Nanobody mutations at the interface with ribosome maturation factor RimM

Target, RimM from Eubacterium: MREHLTGKRSPEHAGDMVELGKVTAAVGLRGEVRVFRYSGTKSTFENRSTILVAGKSYPLEHVRYQKNMAVLKLGGVDDRTAAEHLRGAVVEMPADELPELDDGSFYIRDLLGMTVLNEEDGKVMGSLSNVLTDRAQDIYVVRLADGREIMVPAVKEFIRSIDGEKREIRVTLIEGMME

Starting nanobody (VHH): EVQLVESGGGLVQAGDSLRLSCTASGRTSGIFAAAWFRQAPGKEREFVSVILLGPGYTDYADSVRGRFSISADSAKNTVYLQMNSLKPEDTAVYYCAVTRSMISSRLRRPEGYQHWGQGTQVTVSS

A model of the two together, with the target as the first chain:
Amino acid sequence: MREHLTGKRSPEHAGDMVELGKVTAAVGLRGEVRVFRYSGTKSTFENRSTILVAGKSYPLEHVRYQKNMAVLKLGGVDDRTAAEHLRGAVVEMPADELPELDDGSFYIRDLLGMTVLNEEDGKVMGSLSNVLTDRAQDIYVVRLADGREIMVPAVKEFIRSIDGEKREIRVTLIEGMME
Amino acid sequence: EVQLVESGGGLVQAGDSLRLSCTASGRTSGIFAAAWFRQAPGKEREFVSVILLGPGYTDYADSVRGRFSISADSAKNTVYLQMNSLKPEDTAVYYCAVTRSMISSRLRRPEGYQHWGQGTQVTVSS
């Protein structure tokens, strides 16, 4: 049994906001909205009293989950017509309100910019510039000092450690990786 | 080392579909990406599509996006190119190539690939 190293995705943010997902549909007749959640956001709605949808703050009255979707009841959105007007809207929260992770995982936004080092010699390779998350395994995109980018699968064979305090990611290089 | 054999080429009419296969044999461990390139007479070899074999991420040249689809079957060491809505401009020899390099900027360039098949001809008549 092999554990995959997967960062928790948070959306790219504009200023101090983090995108959590996008409204895909109205649900039922009482104003609920279905939201496609970006990877790494499963617990981010919990214990929230408000959330932003289309840039406007709403009371968050109820949340239920289904796979990578969430169904939200927003205060003031009380019928299907009101919920349908939110289709396509971006759902977001202030970045400083993200819950702490207690299982050793990291939000993708917190991984971005970490220094990436070669495990074998301890030398800096570059920095983490992106994490690609829409397939069976994540890819860490590392921007090298010379401007090139390498695409490292987020598995323990390659990602040896992530140190959140030092903001360092150590990777193992293999034959051909850097050619 | 690694040997690549393409198949599935042929003569078809505009609007038809073809599916190309590329089967890898020999020392296949560590291959990161597989790609299709094509070369029409008198032209340079051009990028068509790439797949990252572990993650499954794909990319396409603009000229084929929406018409061609790349996929892989790792159990068979085979990469496929499904070519739909073929046009006479798609006429070319199609080459399969693989690389162990993880450098993203090289994935769309022939120079990024160390192992190549011999090619399969696709001819699209009007």
């Amino acid at each position: 049994m092999r554990e995959h190293l997967t960062g928790k995705r948070s959306p790219e943010h504009a200023g101090d906001m983090v995108e959590l997902g996008k409204v895909t549909a109205a649900v039922g007749l009482r104003g609920e909205v279905r939201v496609f959640r970006y990877s790494g956001t499963k617990s981010t709605f919990e214990n929230r009293s408000t959330i932003l949808v289309a840039g406007k703050s709403y009371p968050l009255e109820h949340v239920r989950y289904q796979k990578n979707m969430a169904v939200l009841k927003l205060g003031g959105v009380d019928d299907r017509t009101a919920a349908e007007h939110l289709r396509g809207a971006v759902v977001e929260m202030p970045a400083d309100e993200l819950p702490e992770l207690d299982d050793g995982s990291f939000y993708i936004r917190d991984l971005l910019g970490m220094t990436v080092l070669n495990e074998e010699d301890g030398k800096v390779m570059g920095s983490l510039s992106n994490v690609l998350t829409d397939r069976a395994q994540d890819i860490y995109v590392v921007r090298l000092a010379d401007g090139r980018e390498i695409m490292v699968p987020a598995v323990k064979e390659f990602i040896r450690s992530i140190d959140g305090e030092k903001r360092e990611i150590r990777v193992t290089l293999i034959e051909g990786m850097m050619e | 080392e690694v040997q690549l054999v393409e198949s599935g080429g042929g003569l078809v009419q505009a609007g038809d579909s073809l599916r190309l296969s590329c089967t890898a044999s020999g020392r296949t461990s560590g291959i990161f990406a597989a790609a299709w390139f094509r070369q029409a007479p008198g032209k340079e070899r051009e990028f068509v599509s790439v797949i990252l074999l572990g993650p499954g991420y794909t990319d396409y040249a603009d000229s084929v996006r929406g018409r061609f689809s790349i996929s892989a079957d790792s159990a068979k060491n085979t990469v496929y190119l499904q070519m739909n809505s073929l046009k006479p401009e798609d006429t070319a020899v199609y080459y399969c190539a693989v690389t162990r390099s993880m450098i993203s900027s090289r994935l769309r360039r022939p120079e990024g690939y160390q192992h190549w098949g011999q090619g399969t001809q696709v001819t699209v008549s009007s």

The site on RimM combines hydrophobic strand residues (L132, I139, I150, M151, P153), their charged neighbors (R135, R148, E149) and the C-terminal tail, G176 to E179. The nanobody's CDR3 pairs backbone to backbone with target E149 and M151 and also contacts the tail. CDR2 covers target L132, R135 and I139, while CDR1 meets target M151 and P153. Numbering is sequential along each chain and follows no antibody scheme.

All structures and binding outcomes here come from computation, not from experiment. Each candidate is made from, and compared with, the incumbent, meaning the best design so far.

1. R106N shortens a CDR3 arginine that lies against target E179 and hydrogen-bonds to its backbone. The candidate ranks far worse than the starting design and has no reliable pose. Asparagine probably lacks the reach, and perhaps the positive charge, to hold the acidic end of the target.

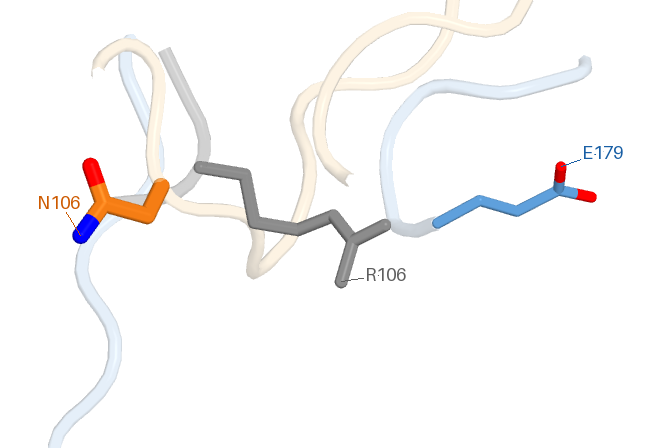
R106N laid onto the incumbent's pose, with the old side chain in gray, the new one in orange and target E179 in blue. These views use one predicted model apiece and draw its polar contacts as dashes; the text counts only contacts that most of the models share.

2. S101T and R106L alter two contacts with the tail. Both original residues hydrogen-bond to the backbone of target E179, and binder S101 also makes a backbone bond with target G176. The pair is computed to be highly unfavorable, and the nanobody's placement becomes uncertain. Losing the arginine could suffice, as in candidate 1, so the effect of threonine is unknown.

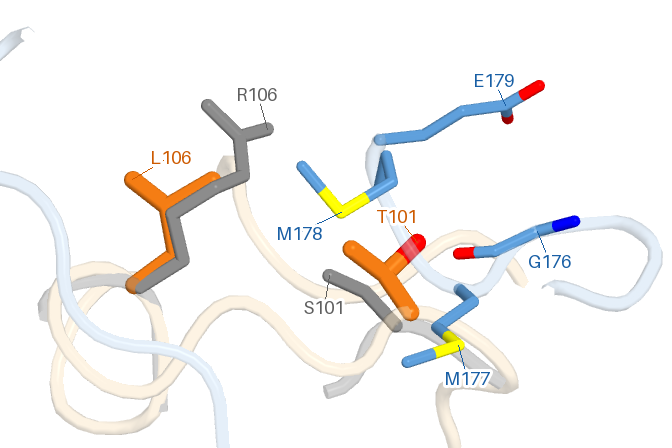
R106L and S101T overlaid on the incumbent's pose, beside target G176 through E179.

3. Y57G removes a CDR2 ring that rests on target L132, R135 and I139, and S105D adds a charge where serine only grazes target E149. This candidate scores far below the incumbent, with no credible complex. Lost hydrophobic coverage and repulsion between neighboring acids are both plausible causes.

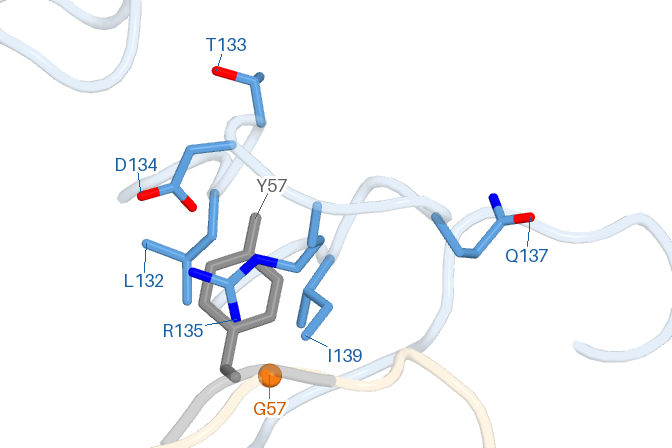
Y57G with target L132, R135, I139 and nearby residues.

4. P55S replaces a CDR2 proline that contacts target I139. S104V replaces a CDR3 serine that hydrogen-bonds to the backbone of target E149 and sits against E149 and M151. Together they are predicted to impair binding severely. With no dependable pose to inspect, the damage cannot be assigned to either mutation.

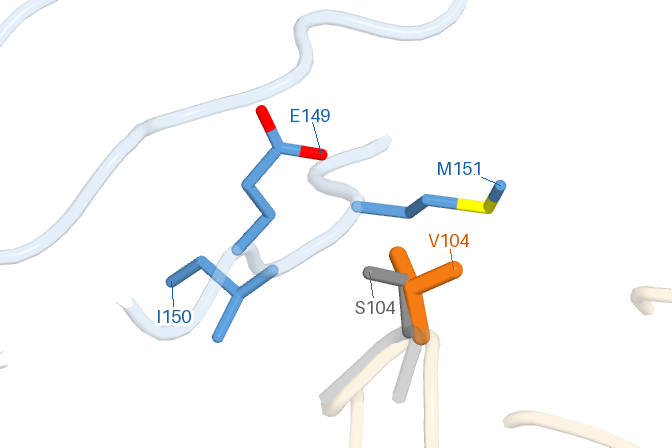
S104V next to target E149, I150 and M151.

5. R100Q neutralizes a CDR3 arginine that skims target E175, G176 and M177, while S104D changes the serine paired with target E149. The result is expected to be a much weaker binder, and its position is unresolved. An aspartate facing that glutamate is a likely liability, though the lost positive charge may also matter.

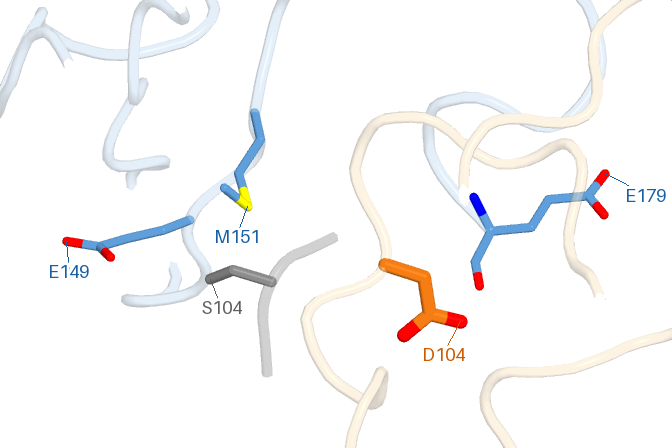
S104D placed on the incumbent's pose, with target E149, M151 and E179.

6. P55A and S104I change the proline on target I139 and the serine on target E149 and M151. The candidate ranks better and becomes the incumbent, carrying both mutations forward. Binder A55 now meets target P153. Binder I104 gives up the serine's extra hydrogen bond but keeps the backbone pairing with target E149, and it spreads across E149, I150 and M151. Nearby, binder M102 trades packing against target M151 and P153 for I150, and binder R106 approaches the like-charged target R148. Fuller hydrophobic coverage of the strand may explain the gain, although neither mutation is tested alone.

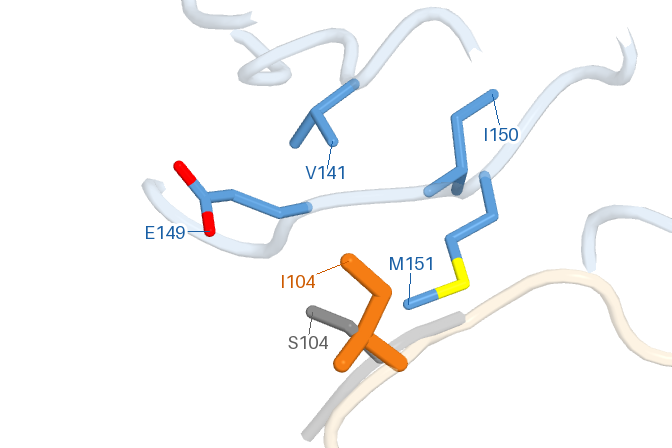
S104I with target V141, E149, I150 and M151.

7. M102L changes a CDR3 methionine that touches target I150, F158 and M177 and makes backbone bonds with M151 and M177. I104V trims the isoleucine covering target E149 to M151. The combination is computed to be strongly unfavorable and yields no trustworthy pose. Valine may cover too little of the strand, or leucine may fit poorly between strand and tail.

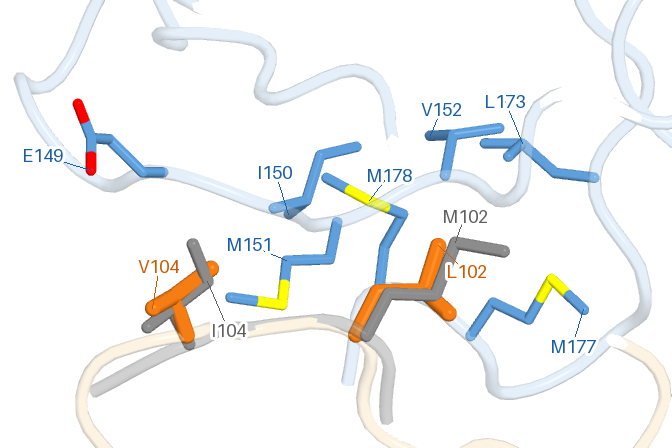
M102L and I104V among target E149 to V152, L173, M177 and M178.

8. Y57H swaps the tyrosine, now against target L132, I139 and M151, for another aromatic residue. Predicted binding is badly impaired, and no convincing arrangement of the two chains emerges. The smaller, more polar histidine ring presumably makes a poor cover for these hydrophobic side chains.

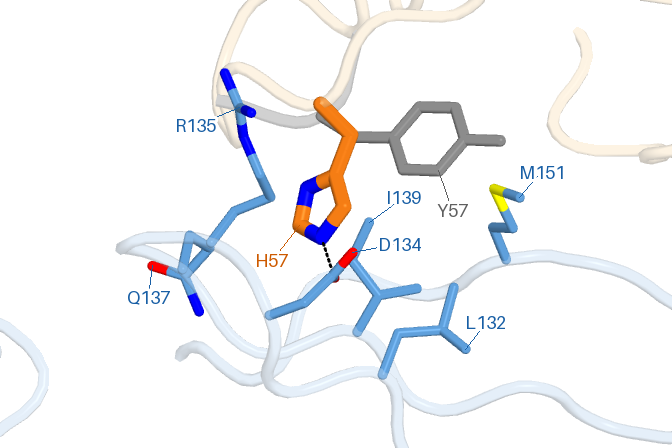
Y57H with target L132, D134, R135, Q137, I139 and M151.

9. L52F enlarges a CDR2 leucine touching target M151, and Y57V shrinks the tyrosine on target L132, I139 and M151. The pair scores far below the incumbent and cannot be placed with confidence. Given candidate 8, losing the tyrosine is a likely cause, though crowding by phenylalanine remains possible.

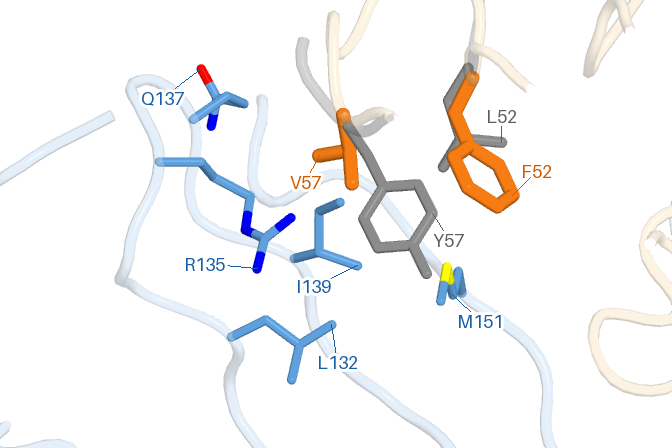
Y57V and L52F superposed on the incumbent's pose, near target L132, I139 and M151.

10. L107F puts an aromatic ring at a CDR3 position where leucine only brushes target M151. The mutation is predicted to improve binding greatly, and it joins the incumbent. Binder F107 still makes only marginal contact with target M151, while binder A55 adds packing against target I139. The ring might help settle the binding loops, but these contacts do not explain so large a gain.

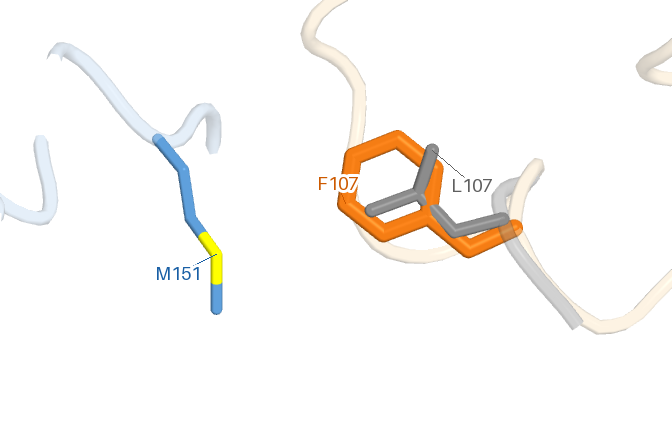
L107F beside target M151.

11. R106L removes the arginine that bonds to target E179 and lies near target R148, and F107L restores leucine at the edge of target M151. This candidate ranks far worse, with no well-defined pose. It undoes the previous gain and drops a tail contact, and any relief of repulsion between the arginines appears insufficient to compensate.

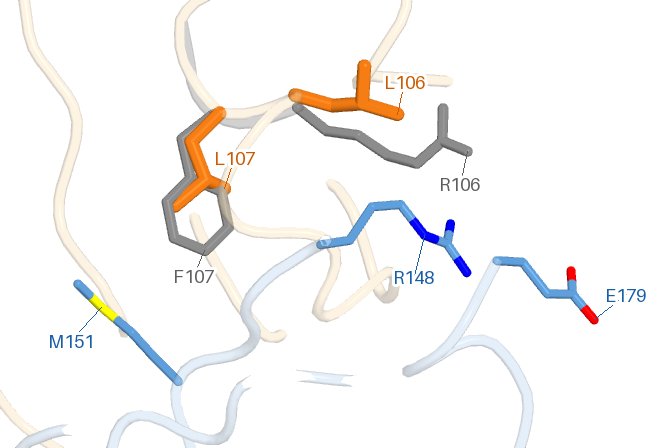
R106L and F107L laid onto the incumbent's pose, with target R148, M151 and E179.

12. R100D reverses a charge at the fringe of target E175, G176 and M177, and S101I replaces a serine that hydrogen-bonds to the backbone of target E179. A far weaker binder is expected, and the modelled complex is unreliable. Aspartate may be repelled by the acidic tail, while isoleucine brings bulk and no hydroxyl. Either could be responsible.

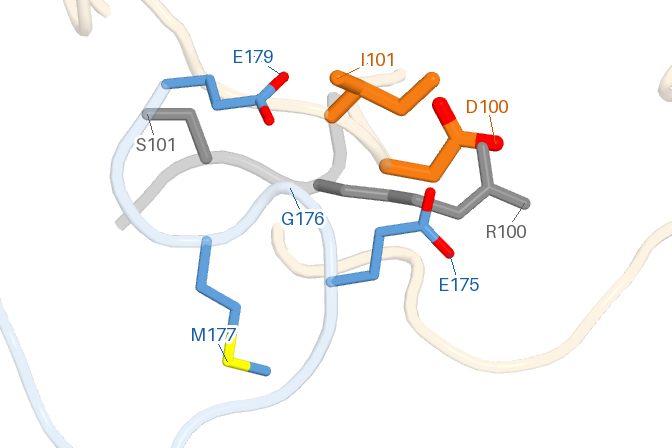
S101I and R100D on the incumbent's pose, with target E175, G176, M177 and E179.

13. S101G strips the side chain from the serine bonded to target E179. I103M changes a CDR3 isoleucine nestled among target R148, I150, M178 and E179. The two are computed to be very unfavorable, leaving the binding mode undetermined. Both add flexibility, which could loosen the segment that bridges the target's strand and tail.

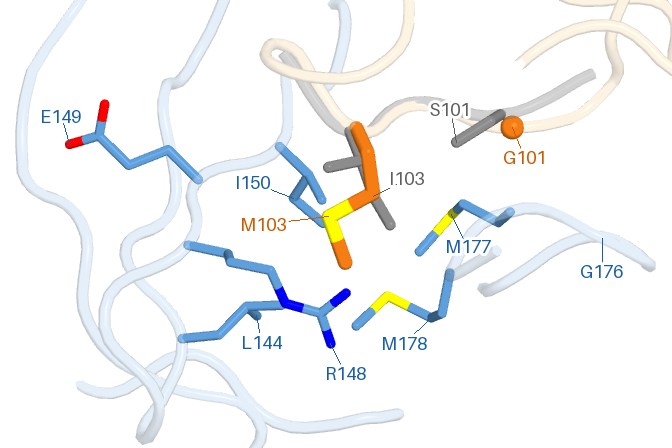
I103M and S101G with target L144, R148 to I150 and G176 to M178.

14. Y57H recurs, now in the incumbent carrying F107, where the tyrosine still covers target L132, I139 and M151. It scores far below the incumbent, though this time there is a pose to read. Binder H57 only grazes target L132, D134, R135 and I139. Binder A55 gains contact with target Q137 and binder T58 hydrogen-bonds to target R135, but binder M102 loses packing against target I150 and L173. The new contacts apparently cannot replace the lost hydrophobic ones.

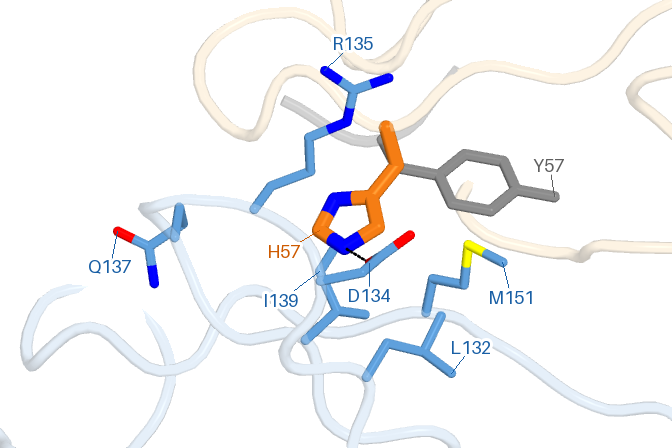
Y57H amid target L132, D134, R135, Q137, I139 and M151.

15. I104L moves the branch point of the side chain lying across target E149, I150 and M151. The candidate ranks worse, so the isoleucine stays. Binder L104 keeps the backbone bond and its packing against target E149 and M151 but loses I150, while binder F107 settles onto target M151. Since the two side chains are isomers, shape is the probable difference.

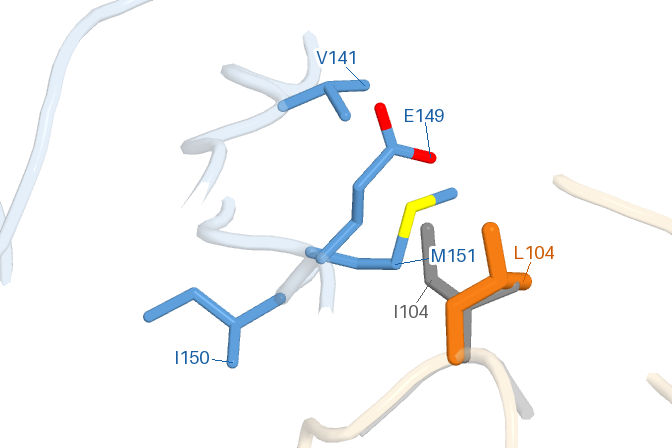
I104L with target V141, E149, I150 and M151.

16. F32L removes the CDR1 ring resting on target M151 and P153, and A55G deletes the methyl group touching target I139 and P153. These mutations are predicted to impair binding sharply, and no secure pose is found. Both reduce hydrophobic coverage around target P153, and glycine may also loosen CDR2. Their contributions cannot be separated.

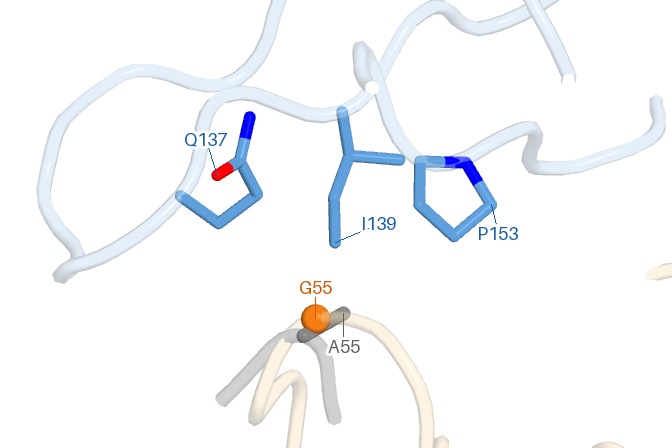
A55G near target Q137, I139 and P153.

17. L52V shortens the leucine on target M151. M102V shortens the methionine that now contacts target I150, V152, F158, L173 and M177. The candidate scores above the incumbent, and both mutations are kept. Binder V102 retains packing against target I150 and M177, along with the backbone bonds to M151 and M177. Binder V52 largely withdraws from target M151 as binder F107 closes onto it. Valine may favor the extended backbone needed at position 102, or the smaller residue at 52 may make room for the ring. Neither idea is tested separately.

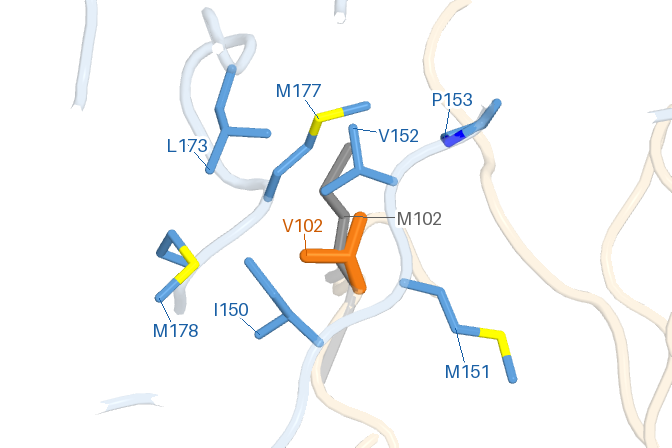
M102V with target I150 to P153, L173, M177 and M178.

Candidate 17 is the best design overall. It carries L52V, P55A, M102V, S104I and L107F, ranks far better than the start and has a confidently predicted interface.

Final nanobody: EVQLVESGGGLVQAGDSLRLSCTASGRTSGIFAAAWFRQAPGKEREFVSVIVLGAGYTDYADSVRGRFSISADSAKNTVYLQMNSLKPEDTAVYYCAVTRSVIISRFRRPEGYQHWGQGTQVTVSS

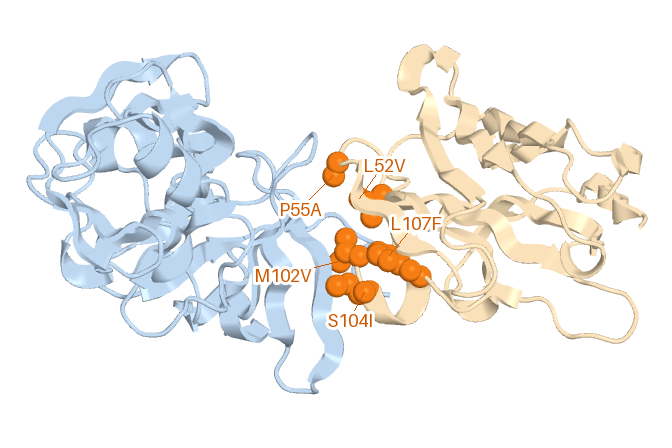
The whole final complex, with RimM in pale blue, the nanobody in pale orange and side chains that differ from the start as orange spheres.

The predictions favor a binder whose CDR3 backbone pairs with target E149, M151 and M177, with hydrophobic side chains around those bonds. Binder V102, I103 and I104 form this core. All are beta-branched and all contact target I150, and at position 104 isoleucine is preferred to leucine. Binder F32, Y57 and F107 supply aromatic rings around target M151, with phenylalanine at 107 the one gain traced to a single mutation. Small nonpolar residues are accommodated at binder positions 52 and 55, the latter meeting target I139. Binder R106 reaches the backbone of target E179 and is favored despite the nearby target R148.

The clearest things to avoid in the binder are a smaller residue in place of Y57 and a shorter, neutral one in place of R106. Evidence from paired mutations, which is less certain, also argues against aspartate at positions 100, 104 or 105 near the target's glutamates, against glycine at 55 or 101, and against replacing F32, S101 or I103.